User: The target is a hemerythrin domain-containing protein from Micromonosporaceae.

Target sequence: MTDVITLIEQDHRALEELFERLQSGSADRELLFQQMAAMLTAHSRAEEAEVYPAIAKAGEQDEVDHAREEHAQADELVAQLKTMDPESAEFGEVLARLIDAVNEHVAEEESTTLPALRDSVDGERLEQLAESFLARRGQELENGPSPQQVDPDTGQGSGEQTKAELLKQAAERDLPGRSQMTKDELREALKTVGE

Starting minibinder: MSEEEILEEIIEILLQIIKILKIILRILRKIKKEADEEGDKELEDIVEEQIDIVKEEIKEVRKLRKEFRDELIKVRGQ

The predicted pose of the binder on its target:
Amino acid sequence: MTDVITLIEQDHRALEELFERLQSGSADRELLFQQMAAMLTAHSRAEEAEVYPAIAKAGEQDEVDHAREEHAQADELVAQLKTMDPESAEFGEVLARLIDAVNEHVAEEESTTLPALRDSVDGERLEQLAESFLARRGQELENGPSPQQVDPDTGQGSGEQTKAELLKQAAERDLPGRSQMTKDELREALKTVGE
Amino acid sequence: MSEEEILEEIIEILLQIIKILKIILRILRKIKKEADEEGDKELEDIVEEQIDIVKEEIKEVRKLRKEFRDELIKVRGQ
């Protein structure tokens, strides 16, 4: 049986992967941002509803208050980013602040808050919290902006992209000589630009 | 060691200090509970004062850590 602390840490690792991909510029930034925002919001709401009450009961109310302030700050930065052009310099600056705020929250939570929860309740309770956390997180993902509303055919493409699709991307990027390139040459040229 | 690397190390050290302060806080709370159960009001009052001090120290270390994080963001943007 998985406990809630393991699930929370798994979410943190998934968020960190999305942050790394967002900052690398190697993928569809708008799609990745929507996925990250949905995951972050659902994670935060599930913690607030199903986990933080147990932490407060363990005598750590001031830590819950601090964590809620950090969630509110992250929520504000996400809302700001949603109004911005993902290719703008301003988006990059606000994104860096969001990532820093979330990484700070994660660092303190994993090193102090979650160990305190583990020490204050037994394993059966941690498994019950895991079940509640998963249910609430799933509810939040279903009700919010969802990556499943994104066309899967616009993915990052392996061998499934056609030459016509690659030429369209190259034209959007104004790549010289694109009409004379093979499919493989187009893929490599777009890969370099996308890095 | 670069300025970025120095800032990163300071930020990590401050997190470890917060961790230690929280361990101390939990120990103080256990001592307070035992003092209350034994009816030792003088010890209970002393420990409560120490709890308040440690809570304030945690707030101050978090504030300092944020100042260094803000500086790190500036250095990375250069």

Every structure and effect discussed here is predicted, and none is measured.

In the first round, would the binder swap R26F tighten or loosen the grip on the target?

Expert: Loosen it, by prediction. R26, on the binder's first helix, forms a salt bridge with target E60 and rests against target A116. Phenylalanine cannot pair with an acid, which may be why the variant has no reliable placement. The starting design remains the reference, the best so far, on which each swap is made.

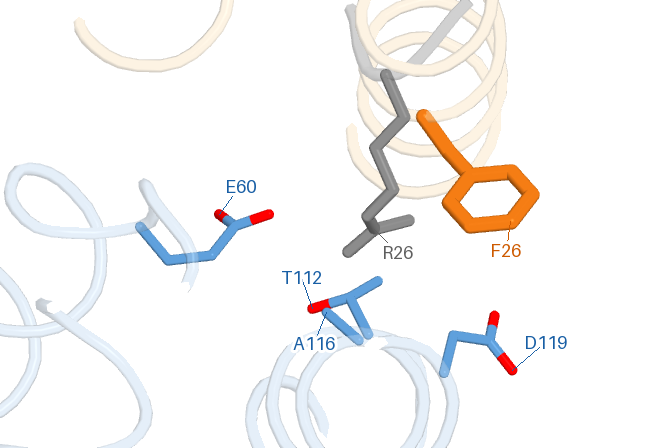
R26F near target E60, T112, A116 and D119, with the old side chain gray, the new one orange and target residues blue. These views use one predicted model apiece and draw its polar contacts as dashes; only those that persist from model to model count as bonds in the text.

User: Does the R29S variant bind the target more tightly than the reference?

Expert: No; predicted binding is weaker. R29, about a turn further along that helix, also pairs with target E60. Serine is probably too short and neutral to stand in, and the bound arrangement becomes uncertain. R29 stays.

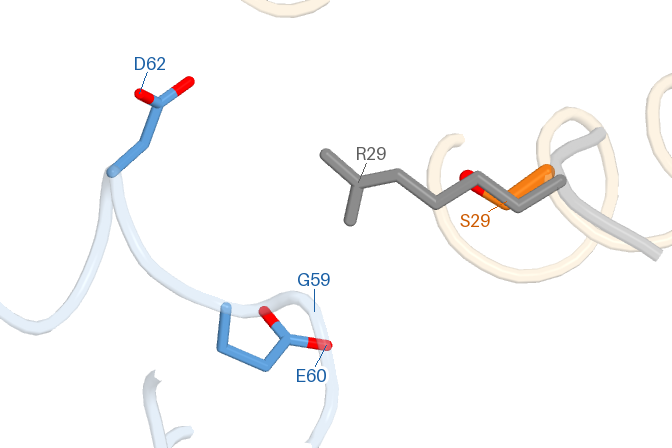
R29S beside target G59, E60 and D62.

User: Is binding gained or reduced with K22T?

Expert: Neither; it is predicted to be about unchanged. K22, on the first helix, forms salt bridges with target E63 and E108, lies against E63 and T112, and hydrogen-bonds to T112. Threonine keeps only the packing with T112. Elsewhere, binder K19 loses touch with target T112, while binder R29 gains a hydrogen bond to the backbone of target G59, perhaps offsetting some losses. The swap is not carried forward.

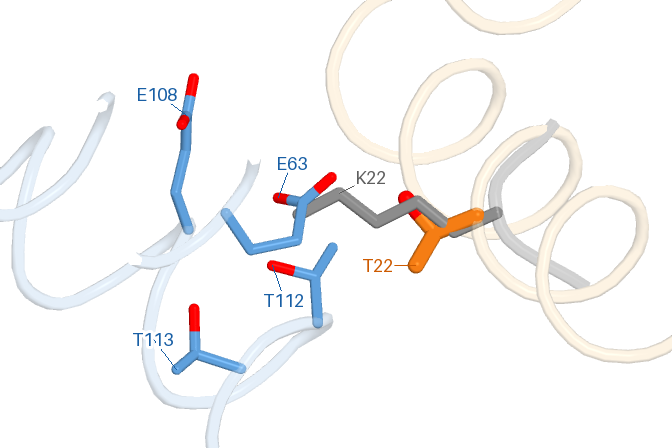
K22T with target E63, E108, T112 and T113.

User: Say whether R62Y raises binding.

Expert: It doesn't; it lowers predicted binding sharply. R62, on the binder's second helix, bridges target E63 and E108 and leans on target H66. Tyrosine offers bulk but no positive charge for those acids, a likely reason that no convincing complex emerges. The reference stands.

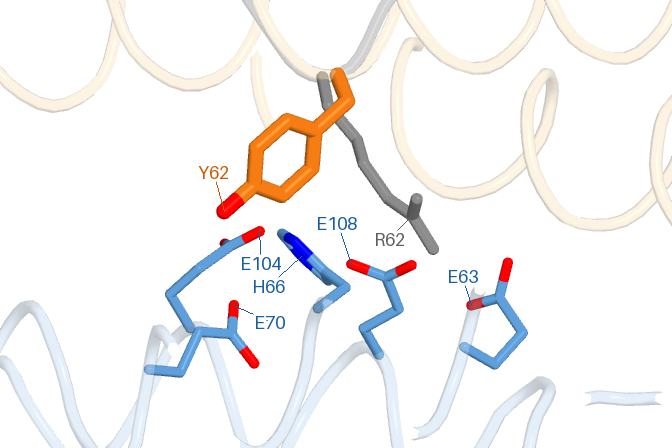
R62Y laid onto the reference's pose, with target E63, H66, E70, E104 and E108.

User: Would you expect R29E to help this binder engage the target?

Expert: No, it is expected to hinder engagement. The arginine that pairs with target E60 becomes an acid, and the variant's position is unclear. Repulsion is plausible, though neutral serine also does worse, so losing arginine may be enough. The swap is dropped.

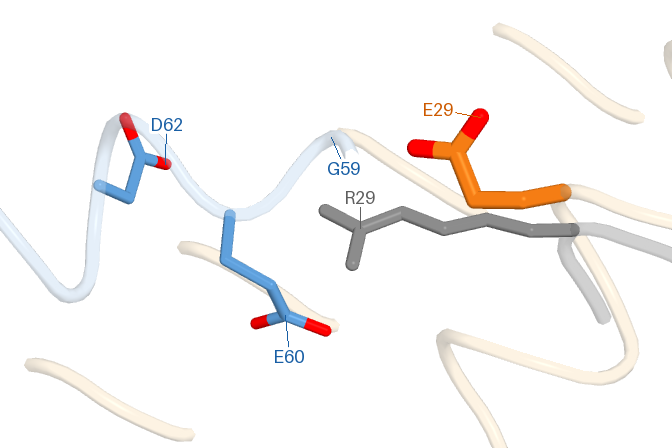
R29E beside target G59, E60 and D62.

User: Rate L15E as a modification to binding.

Expert: Harmful, most likely, on the predictions. L15, on the first helix, sits against target A107 and E108. Glutamate replaces that nonpolar contact with a negative charge beside an acid, which could explain why no dependable binding mode appears. The reference keeps leucine.

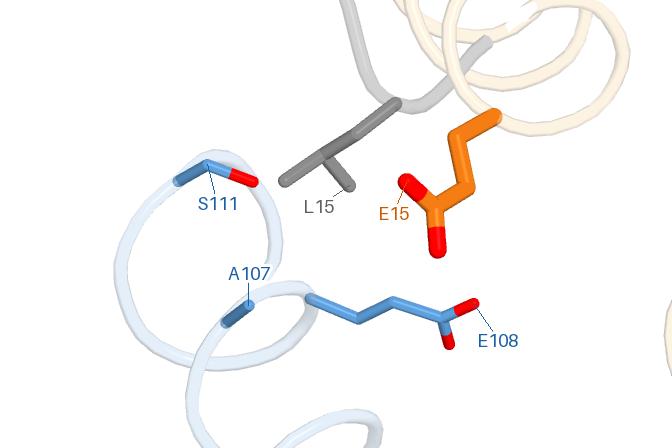
L15E with target A107, E108 and S111.

User: Would K22Q tighten or loosen the grip?

Expert: Loosen it, as modelled. Glutamine cannot reproduce lysine's salt bridges to target E63 and E108, and the variant is not placed with confidence. Yet threonine gives up the same bridges at no clear cost, so charge alone does not explain this. K22 stays.

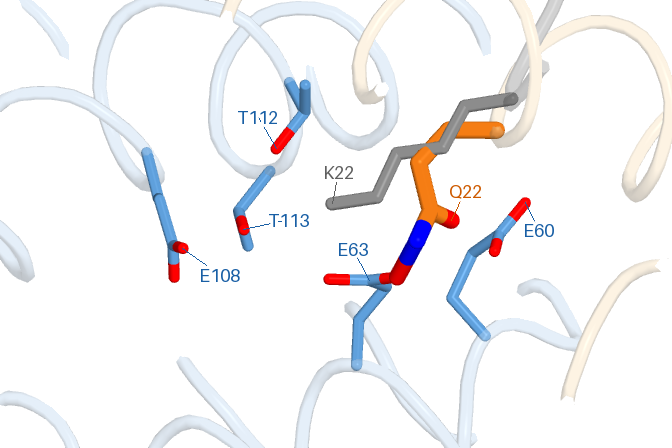
K22Q among target E60, E63, E108, T112 and T113.

User: Does the R65V variant bind more tightly than the reference?

Expert: No; computed binding is far weaker. R65, on the second helix, forms a salt bridge with target E104. Valine is short, uncharged and less suited to a helix, any of which may contribute, and no trustworthy docking remains. The swap is discarded.

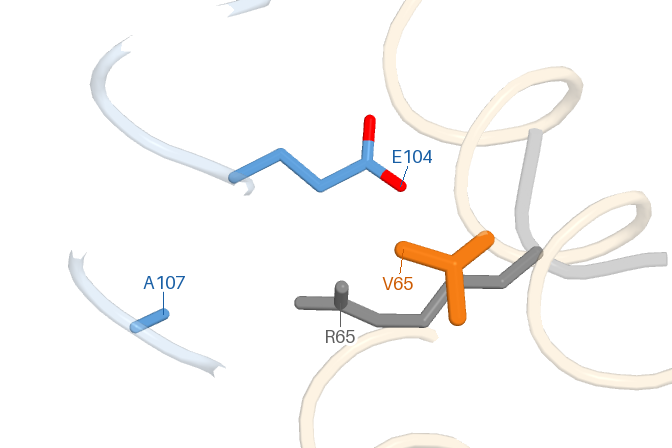
R65V next to target E104 and A107.

User: Is binding gained or reduced with R62I?

Expert: Greatly reduced, in the prediction. Isoleucine cannot make the bridges to target E63 and E108, and the complex is again uncertain. With an aromatic and an aliphatic replacement both faring so poorly, arginine's charge and reach seem to matter. R62 is retained.

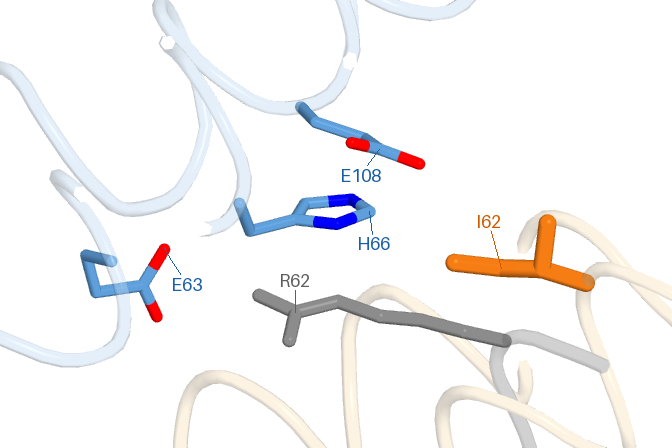
R62I with target E63, H66 and E108.

User: Say whether K22N raises binding.

Expert: It doesn't; it is predicted to lower it. Asparagine lacks the length and charge that lysine brings to target E63 and E108, and it yields no reliable placement. The contacts leave open why threonine is tolerated while both amides are not. The reference is unchanged.

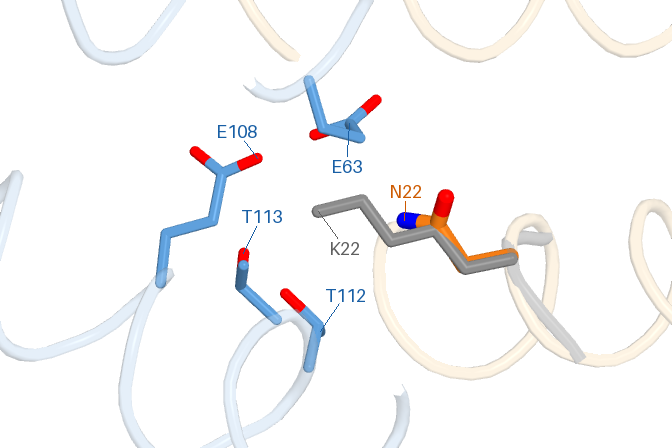
K22N laid onto the reference's pose, with target E63, E108, T112 and T113.

User: Would you expect I73L to help the binder engage the target?

Expert: Yes, the prediction is that it helps. I73, late in the second helix, touches target D100. Leucine keeps that contact and also reaches target R97, perhaps because its branch lies further from the backbone. The I73L variant becomes the reference.

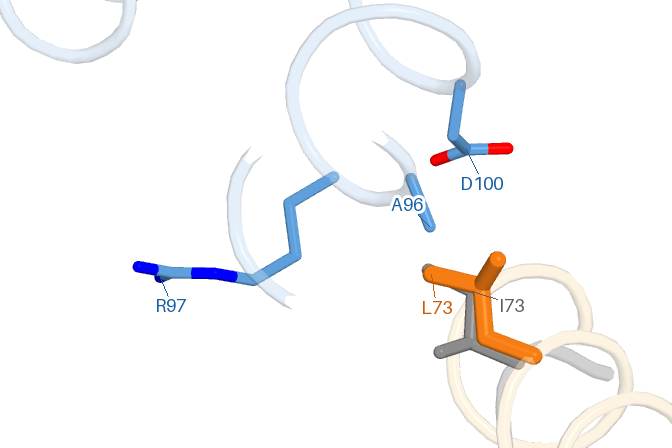
I73L beside target A96, R97 and D100.

User: Rate R29Y as a modification to this reference.

Expert: Probably harmful to modelled binding. R29 now forms salt bridges with both target E60 and D62, whereas tyrosine offers only a hydrogen bond to D62. Binder K55 gains a bridge to that aspartate, apparently too little compensation, and binder R26 comes away from target A116. Arginine stays.

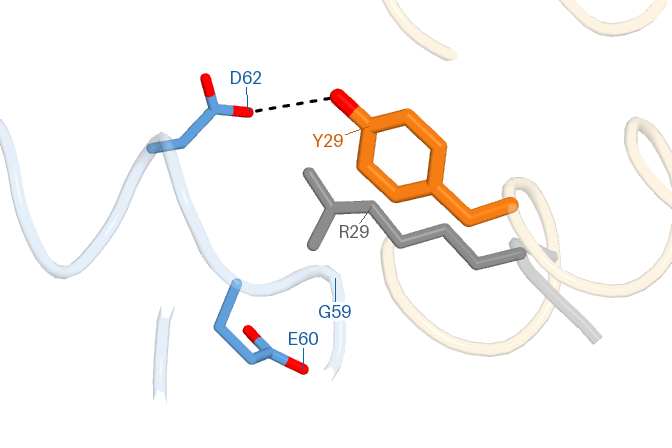
R29Y with target G59, E60 and D62.

User: Would R29Q tighten or loosen the grip?

Expert: Loosen it, according to the prediction. Glutamine gives up the bridges to target E60 and D62 and merely grazes target G59. Binder K55 again pairs with target D62, but binder L15 and R26 lose their respective contacts with target A107 and A116. Small, acidic, aromatic and amide replacements all fall short, suggesting that this acidic patch favors a positive partner. The reference holds.

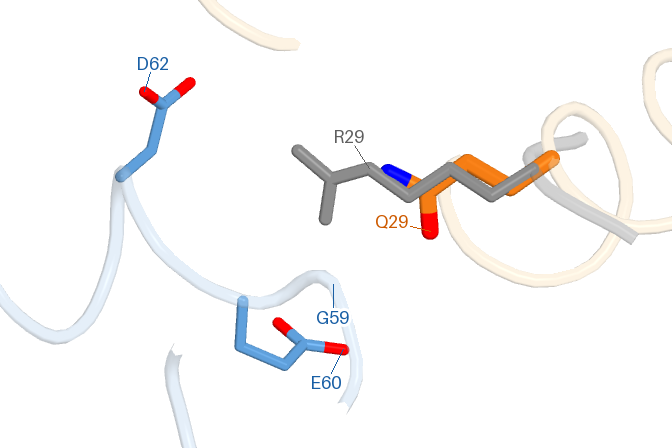
R29Q with target G59, E60 and D62.

User: Does the L15F variant bind more tightly than the reference?

Expert: Yes, it is predicted to bind more tightly. Phenylalanine preserves leucine's contacts with target A107 and E108 and extends to target S111. The broader ring seems to cover this stretch of helix better, even though binder R26 leaves target A116. L15F+I73L is the new reference.

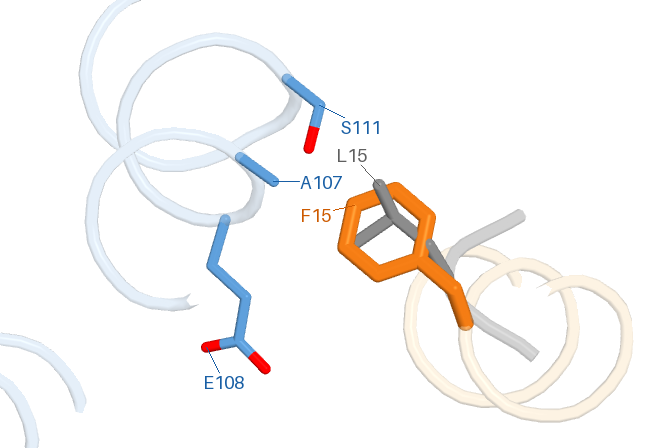
L15F against target A107, E108 and S111.

User: Is binding gained or reduced with F15N?

Expert: Reduced, by a large predicted margin. The ring's packing against target A107, E108 and S111 disappears, and asparagine only brushes target E104. Binder R65 adds packing with target E104 and a salt bridge to target E108, and binder R76 pairs with target D100, but these apparently cannot replace a large nonpolar side chain. F15 is kept.

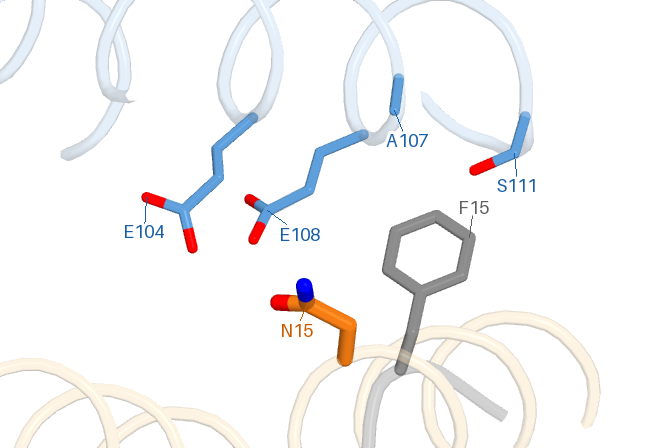
F15N with target E104, A107, E108 and S111.

User: Say whether I18F raises binding.

Expert: It does, as computed. I18, on the first helix, hardly reaches target E108, while phenylalanine settles against both target E108 and T112. Binder K22 loses its salt bridge to the former and its hydrogen bond to the latter, so the added packing appears to outweigh those polar links. The swap is carried forward.

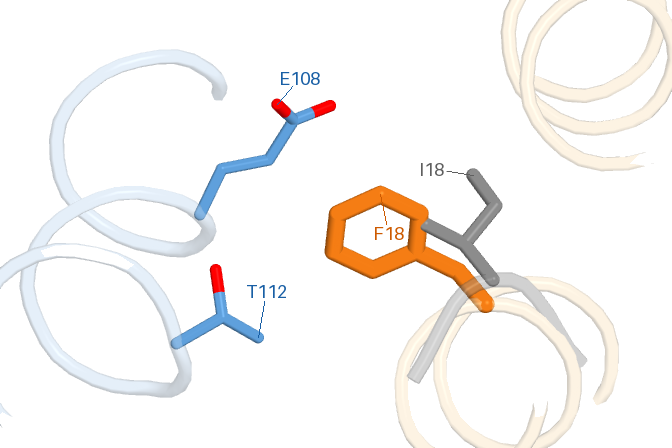
I18F beside target E108 and T112.

User: Which design comes out best overall?

Expert: L15F+I18F+I73L, which is predicted to bind far better than the start and has a confidently modelled interface.

Final sequence: MSEEEILEEIIEILFQIFKILKIILRILRKIKKEADEEGDKELEDIVEEQIDIVKEEIKEVRKLRKEFRDELLKVRGQ

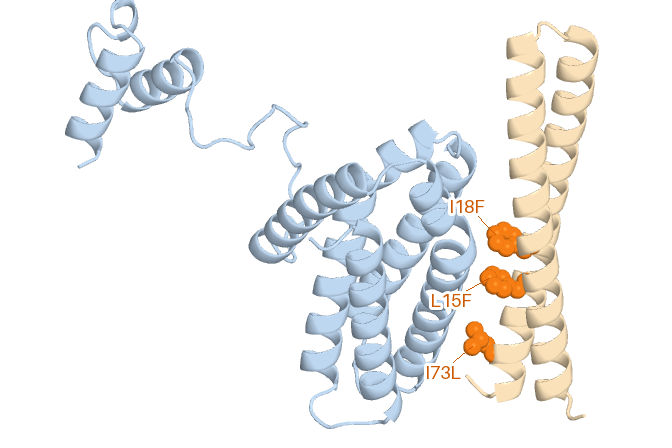
The whole final complex, with the target pale blue, the binder pale orange and the side chains of L15F+I18F+I73L as orange spheres.

User: What does this target want from a binder?

Expert: The predictions favor long, positive side chains facing the target's acids. Binder R62 pairs with target E63 and E108, and binder R65 with target E104; the replacements tried at both are especially costly. Binder R29, facing target E60 and D62, outperforms every substitute tried. Binder R69 bridges target D100 and E104, though no round tests it. Binder K22 ends up paired with target E60 and E63; in the starting design it tolerates threonine, but neither glutamine nor asparagine.

Alongside these charges, the predictions favor nonpolar side chains that cover more of the target's helical surface: binder F15 on target A107, E108 and S111, binder F18 on target E108 and T112, and binder L73 on target R97 and D100. They disfavor an acid or a small polar residue at binder position 15, and giving up arginine at 26, 29, 62 or 65. Aromatic rings are expected to help where they enlarge a nonpolar side chain, and to hurt where they displace a salt-bridging arginine.